Biochemist: The target is a DUF5666 domain-containing protein from a Verrucomicrobiota bacterium: MTTRALIFASAFCLTTLAFAQPTTNSPDPAAGAEMTGTIKEYTAGSALVLETLAPSEPVQFKLSKNVTYADKDGKTIEAAGLTMNQKVRVHYTKVGGDNVADKVTLIGN

The starting binder is a nanobody of 113 residues: DVQLQASGGGSVQAGGSLRLSCVASQNISSFFVMGWYRQVPGSQRERVALIYRGGTSYAGSVEGRFTISRDNAKNSIYLQMNNLKPEDSAVYYCRAFTFSSYWGQGTQVTVSS

Backbone model:
Amino acid sequence: MTTRALIFASAFCLTTLAFAQPTTNSPDPAAGAEMTGTIKEYTAGSALVLETLAPSEPVQFKLSKNVTYADKDGKTIEAAGLTMNQKVRVHYTKVGGDNVADKVTLIGN
Amino acid sequence: DVQLQASGGGSVQAGGSLRLSCVASQNISSFFVMGWYRQVPGSQRERVALIYRGGTSYAGSVEGRFTISRDNAKNSIYLQMNNLKPEDSAVYYCRAFTFSSYWGQGTQVTVSS
């Protein structure tokens, strides 16, 4: 019978037992992903909608309660610093089918 | 349990116009985004037009010819399609977005040269 539920290591598709994951250019699905796009909807503390370029699709994010914001120089800014049509990079994880953003970085107009 | 019903497809000669309608079963102000996609057999659905609270977005191939609009009182969005070309022939689908997405039934558009 399958014992799939008892793998201690994270579900990394390419690694053996994970005592420590090597740092690579490949994103780790469990550690999160990044996406860039233009802000099309924004509700502080709640939701962010981007339109990406390739593919050109709306992508919805729930904002983590611990979400942080940064300007293009990496300086922390407040949630009120985001406005429509700004370009951003979003770090997020998938939780129960939802994209949950924990960092939003302005990258320019 | 969101229901989207698209209509207004048909046959038209190149250069003609059609207007598509999509009626939602609930208040459309609850969606972040609504829009139109189209599909030619053997291909994936492609974005045609989207409408957000703050604006619209179009595929480059339809910009200037198609206009998406919204009527909250009728729980509807529309796609006005002008100067139709044979390459616009497809099944057109309405889509609505929250943290999930919902699709309507397709409506066929056929443009003959």

Where do they meet?

Structural biologist: On target strands carrying Lys40, Glu41, Ala47, Val49, Glu51, Pro58 and Gln60 through Lys62, and a loop carrying Ser56 and Glu57. Numbering is sequential along each chain, with no antibody scheme. All structures and effects on binding are computed estimates, untested by experiment. Each replacement is made in the best binder so far, the template.

Biochemist: To decide what to keep, should we expect p.Arg53Phe to bind worse than the starting template?

Structural biologist: Yes, it is predicted to bind worse. This CDR2 residue keeps its packing and backbone hydrogen bond with target Glu41, but phenylalanine cannot form arginine's salt bridge. A positive charge probably suits this acidic neighbor.

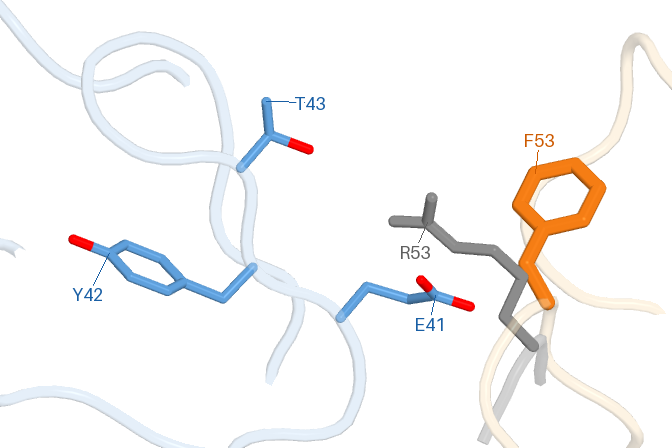
The p.Arg53Phe site, with the old side chain gray, the new one orange, and target Glu41, Tyr42 and Thr43 blue. The close-ups each come from a single predicted structure, whose polar contacts are dashed; some don't hold up in repeat predictions, and the text doesn't count them.

Biochemist: Does p.Tyr52Phe make a better binder?

Structural biologist: No, a worse one in the model. Tyr52, in CDR2, lies against target Lys40, Glu41, Glu51 and Pro58 and hydrogen-bonds to Glu51. Phenylalanine retains only the Lys40 and Glu41 contacts, suggesting that the hydroxyl ties the ring to Glu51.

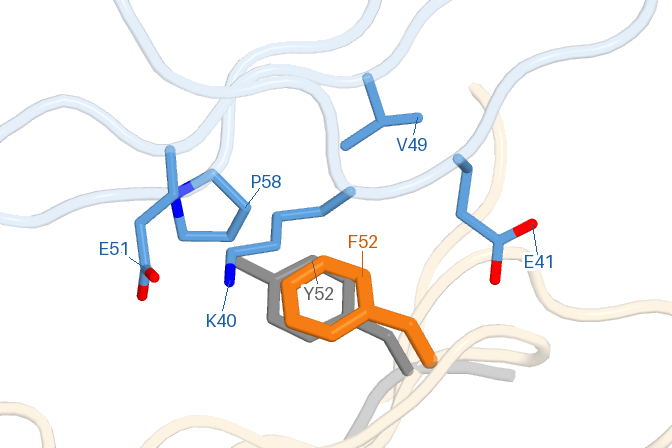
The p.Tyr52Phe site beside target Lys40, Glu41, Glu51 and Pro58.

Biochemist: After p.Tyr52Asn, does binding go down?

Structural biologist: Yes, predicted binding falls sharply, and the nanobody cannot be placed reliably. Asparagine can form hydrogen bonds, but is probably too short to span target Lys40, Glu41 and Glu51 as tyrosine does.

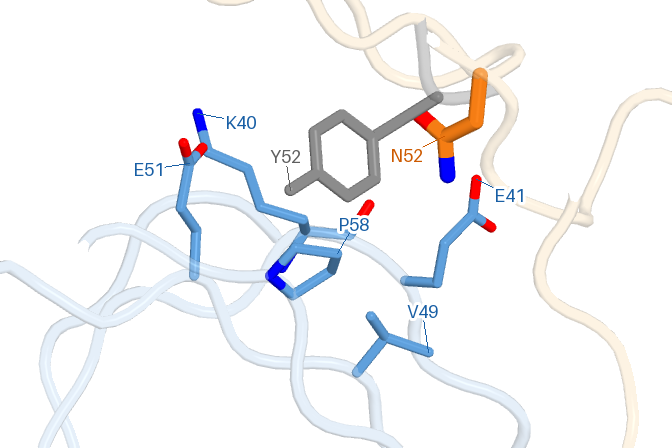
The p.Tyr52Asn variant laid onto the template's pose, near target Lys40, Glu41 and Glu51.

Biochemist: Should the p.Phe32Ile design bind worse than the template?

Structural biologist: No, it is expected to bind about as well, and the template stays. In CDR1, Phe32 covers target Ala47, Val49 and Gln60, whereas isoleucine reaches only Val49. Binder Arg53 loses its salt bridge to target Glu41, while binder Gly54 gains a backbone hydrogen bond there, perhaps compensating.

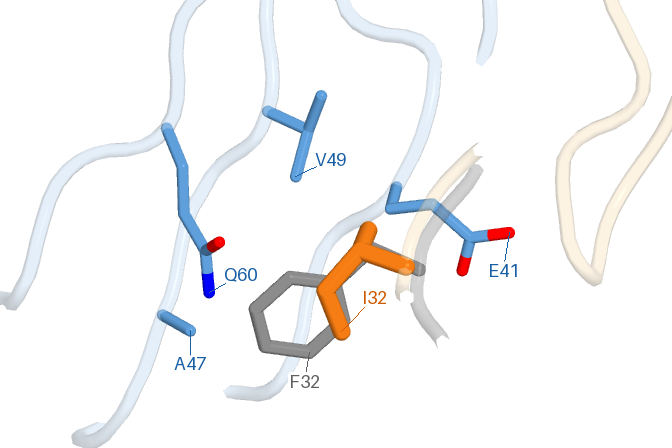
The p.Phe32Ile site with target Glu41, Ala47, Val49 and Gln60.

Biochemist: Is the binder better with p.Tyr52Leu?

Structural biologist: No, it is predicted to be far worse, with no dependable binding arrangement. Leucine is hydrophobic, but offers neither a flat ring for target Lys40 and Glu41 nor a hydroxyl for Glu51. Hydrophobicity alone seems insufficient.

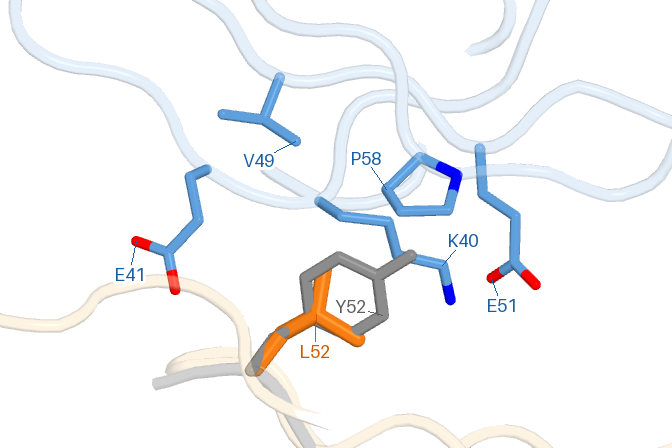
The p.Tyr52Leu variant laid onto the template's pose, near target Lys40, Glu41 and Glu51.

Biochemist: Does binding drop after p.Phe99Trp?

Structural biologist: No, computed binding rises, and this becomes the template. The larger CDR3 ring keeps phenylalanine's contacts with target Ala47, Phe61 and Lys62 and adds Gln60. That broader coverage may explain the gain, although binder Tyr52 loses contact with target Pro58.

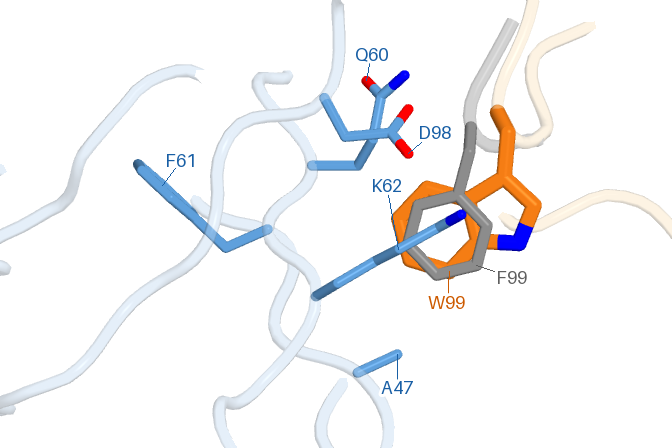
The p.Phe99Trp site with target Ala47, Gln60, Phe61 and Lys62.

Biochemist: Would p.Arg53Leu bind worse than this new template?

Structural biologist: Yes, worse by prediction. Like phenylalanine, leucine preserves the packing and backbone hydrogen bond at target Glu41 but gives up the salt bridge, again pointing to charge. Binder Trp99 also loses contact with target Ala47.

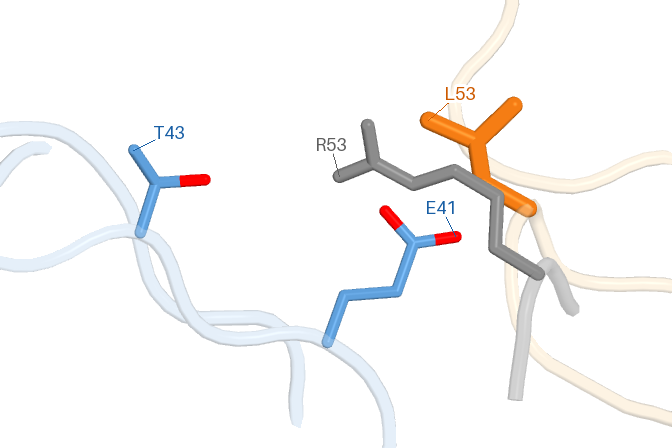
The p.Arg53Leu site beside target Glu41 and Thr43.

Biochemist: Does p.Ser57Asn improve the binder?

Structural biologist: No, the modeled binding is far worse. Like serine, asparagine at this CDR2 position hydrogen-bonds to target Glu51, but it also presses against it, and binder Arg47 loses its salt bridge to that glutamate. The larger side chain may crowd this polar cluster, though the contacts hardly explain so large a loss.

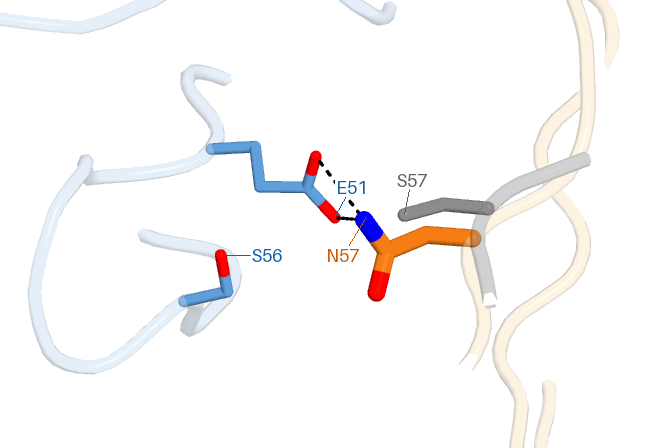
The p.Ser57Asn site beside target Glu51 and Ser56.

Biochemist: With p.Ser100His, does binding weaken?

Structural biologist: No, it stays level in the prediction, so the template is unchanged. Serine and histidine both merely graze target Gln60, so this CDR3 side chain probably contributes little.

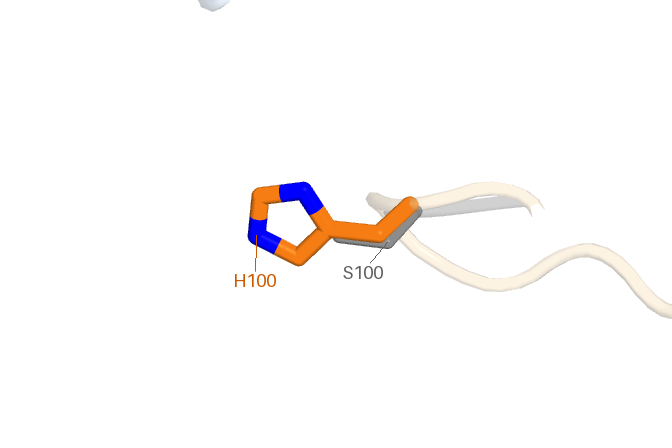
The p.Ser100His site, with no target residue close enough to draw.

Biochemist: Should we expect p.Leu50Ile to fall below the template?

Structural biologist: Yes, its predicted binding is worse. Both side chains rest on target Pro58 from CDR2, and binder Tyr52 even gains contacts with target Val49 and Pro58. The contacts do not explain the loss; branching nearer the backbone may fit less well.

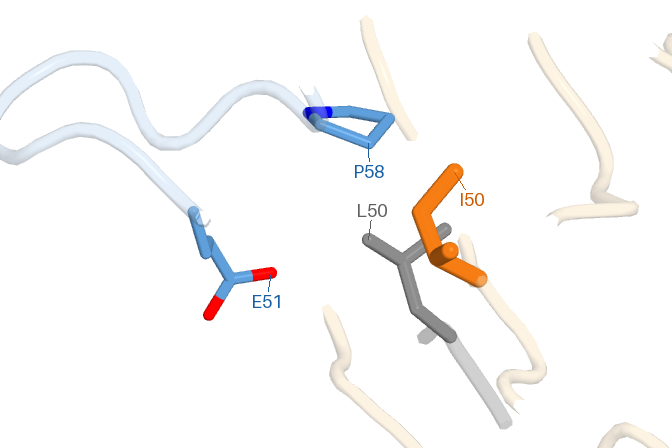
The p.Leu50Ile site with target Glu51 and Pro58.

Biochemist: Does p.Trp99Asn give a better binder?

Structural biologist: No, it is predicted to be about the same, and tryptophan stays. Asparagine gives up the packing on target Ala47 and Gln60 through Lys62, only brushing target Gly97 and Asp98. The nanobody shifts: its Thr98 loses a backbone hydrogen bond to target Gln60, while its Tyr52 gains target Val49 and Pro58. That rearrangement may compensate, so a large ring is apparently not essential here.

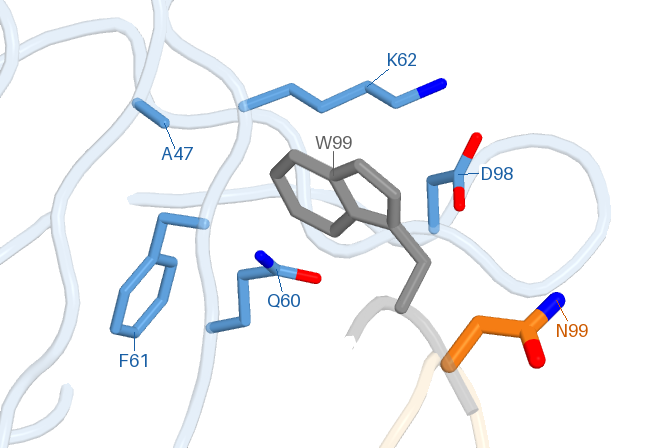
The p.Trp99Asn site with target Ala47, Gln60, Phe61, Lys62 and Asp98.

Biochemist: After p.Gly54Arg, does binding decline?

Structural biologist: No, predicted binding goes up, and Arg54 joins Trp99 in the template. Both glycine and arginine at this CDR2 position have only marginal contact with target Glu41. Added positive charge near an acidic surface might help, but no specific contact accounts for the gain.

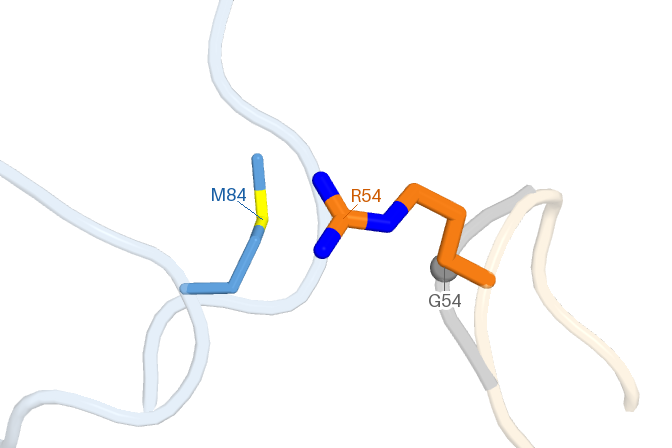
The p.Gly54Arg site with target Met84.

Biochemist: Should p.Phe97Leu bind worse than that template?

Structural biologist: No, it is expected to bind better, and it is carried forward. Leucine keeps this CDR3 position's packing against target Pro58 and Gln60, and binder Trp99 gains a backbone hydrogen bond to Gln60. The smaller side chain may let the loop settle. Binder Arg47 loses its salt bridge to target Glu51, so that loss alone is unlikely to explain p.Ser57Asn.

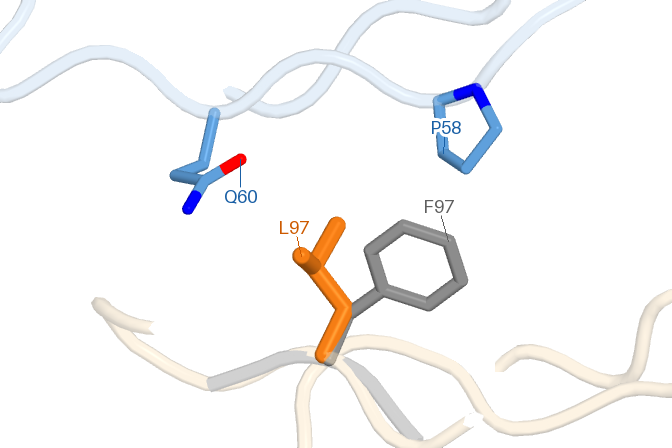
The p.Phe97Leu site beside target Pro58 and Gln60.

Biochemist: Is p.Phe32Tyr an improvement?

Structural biologist: No, it is far worse in the model. The ring still covers target Ala47, Val49 and Gln60, but binder Arg53 loses its salt bridge to target Glu41, and binder Trp99 its backbone bond to target Gln60. Since isoleucine is tolerated on the earlier template, the polar hydroxyl may be a poor fit for this largely nonpolar patch.

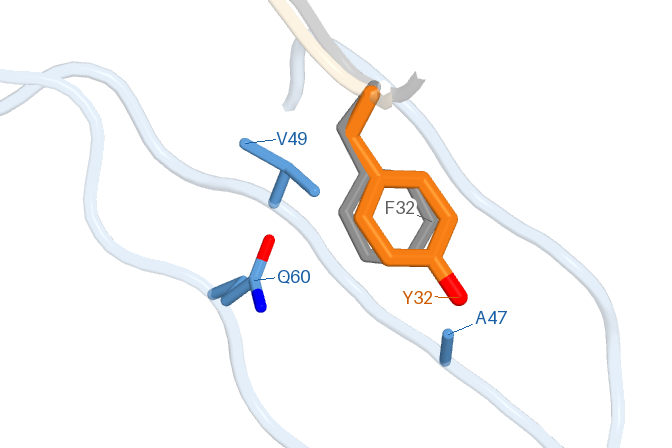
The p.Phe32Tyr site with target Ala47, Val49 and Gln60.

Biochemist: Does binding fall with p.Ser29Asn?

Structural biologist: No, computed binding holds level, and the template keeps serine. Neither residue at this CDR1 position makes a lasting contact with the target, which probably explains the indifference.

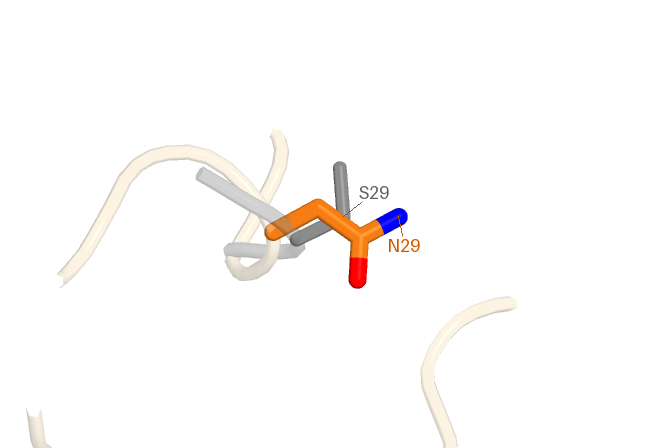
The p.Ser29Asn site, with no target residue near enough to show.

Biochemist: Would the p.Tyr52Asp design bind worse than the template?

Structural biologist: Yes, far worse by prediction, with no trustworthy placement on the target. In this template, tyrosine lies against target Lys40 and Glu41 and hydrogen-bonds to Glu51. Aspartate removes the ring and would bring a negative charge near both glutamates, probably adding repulsion.

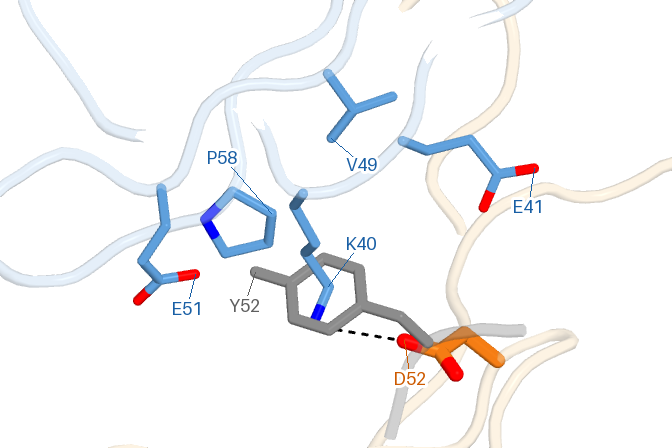
The p.Tyr52Asp site with target Lys40, Glu41 and Glu51.

Biochemist: Does p.Tyr52Asn make a better binder on the current template?

Structural biologist: No, again a far worse one in the prediction, with no reliable docking. The adopted replacements apparently cannot make up for losing tyrosine's hold on target Lys40, Glu41 and Glu51.

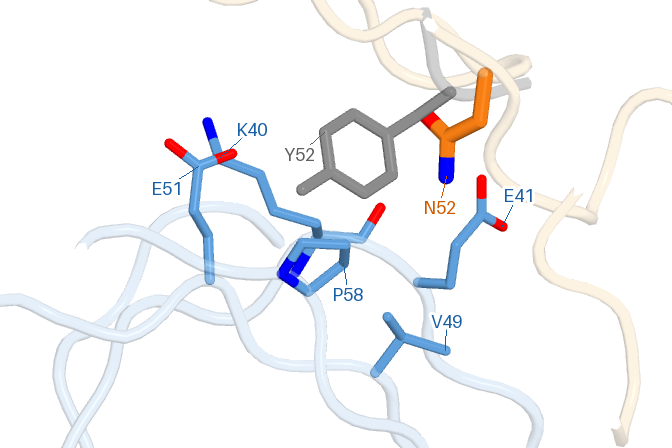
The p.Tyr52Asn variant laid onto the current template's pose, near target Lys40, Glu41 and Glu51.

Biochemist: After p.Tyr52Arg, does binding go down?

Structural biologist: Yes, modeled binding drops steeply, and no convincing complex emerges. Arginine could in principle pair with target Glu41 or Glu51, but a flexible, charged chain seems no substitute for tyrosine's rigid ring and positioned hydroxyl.

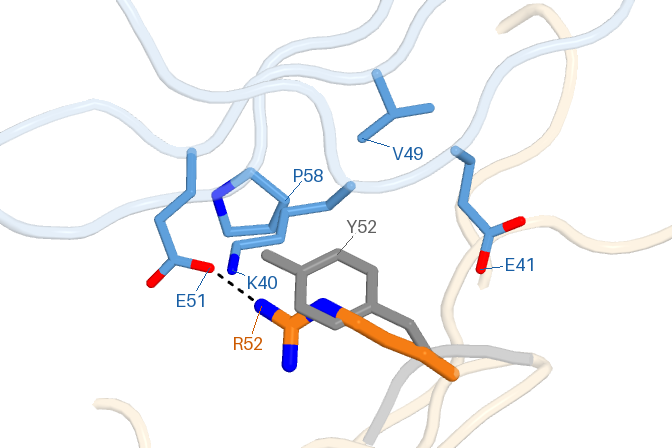
The p.Tyr52Arg site with target Lys40, Glu41 and Glu51.

Biochemist: Should p.Thr98Trp bind worse than the template?

Structural biologist: Yes, it is predicted to bind worse. In CDR3, Thr98 makes a backbone hydrogen bond with target Gln60, which tryptophan scarcely contacts, and neighboring Trp99 loses its packing on target Phe61. The extra bulk probably disturbs how the loop meets the strand.

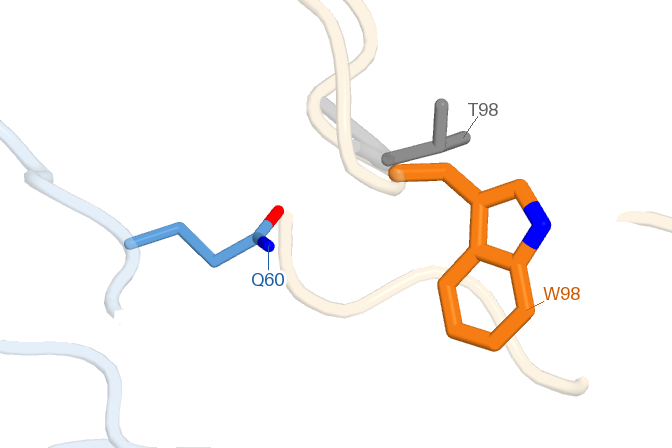
The p.Thr98Trp site beside target Gln60.

Biochemist: Which design is best overall?

Structural biologist: The one carrying p.Gly54Arg + p.Phe97Leu + p.Phe99Trp. It is predicted to bind far better than the starting nanobody, and its interface is modeled with confidence.

Its sequence is: DVQLQASGGGSVQAGGSLRLSCVASQNISSFFVMGWYRQVPGSQRERVALIYRRGTSYAGSVEGRFTISRDNAKNSIYLQMNNLKPEDSAVYYCRALTWSSYWGQGTQVTVSS

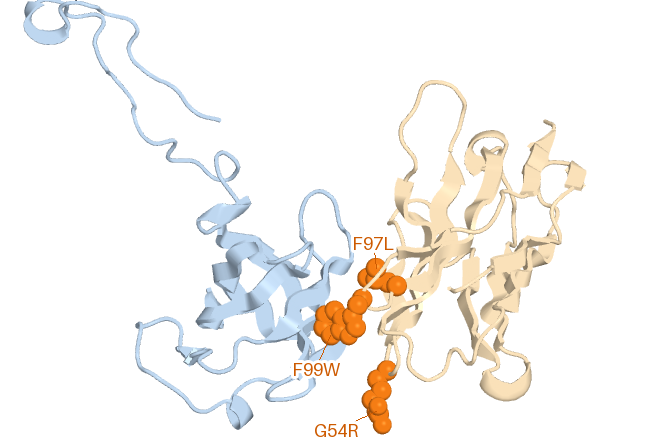
The whole final complex, with the target pale blue, the binder pale orange, and the side chains changed by p.Gly54Arg + p.Phe97Leu + p.Phe99Trp as orange spheres.

Biochemist: What does this target want from a binder?

Structural biologist: The predictions favor a CDR2 matched to target Glu41 and Glu51. That means tyrosine at binder position 52, supplying both ring and hydroxyl, positively charged arginine at 53, and a small hydrogen-bonding serine at 57. Arginine at 54 is also favored, for unclear reasons.

They also favor nonpolar packing, with binder Val33, Leu50 and Leu97 around target Pro58, and phenylalanine or isoleucine at binder position 32 against target Val49. Binder Thr98 and Trp99 make backbone hydrogen bonds with target Gln60. Tryptophan is preferred to phenylalanine at 99, although asparagine does about as well in a shifted pose. From the framework and CDR3, Tyr37 and Arg95 engage target Glu57, and binder Arg47 engages target Ser56, but these three and Val33 are never varied.

The predictions argue against replacing binder Tyr52, putting a hydrophobic residue at 53, or introducing tyrosine at 32, isoleucine at 50, asparagine at 57 or tryptophan at 98. At this interface, even one hydroxyl added or removed can cost predicted binding.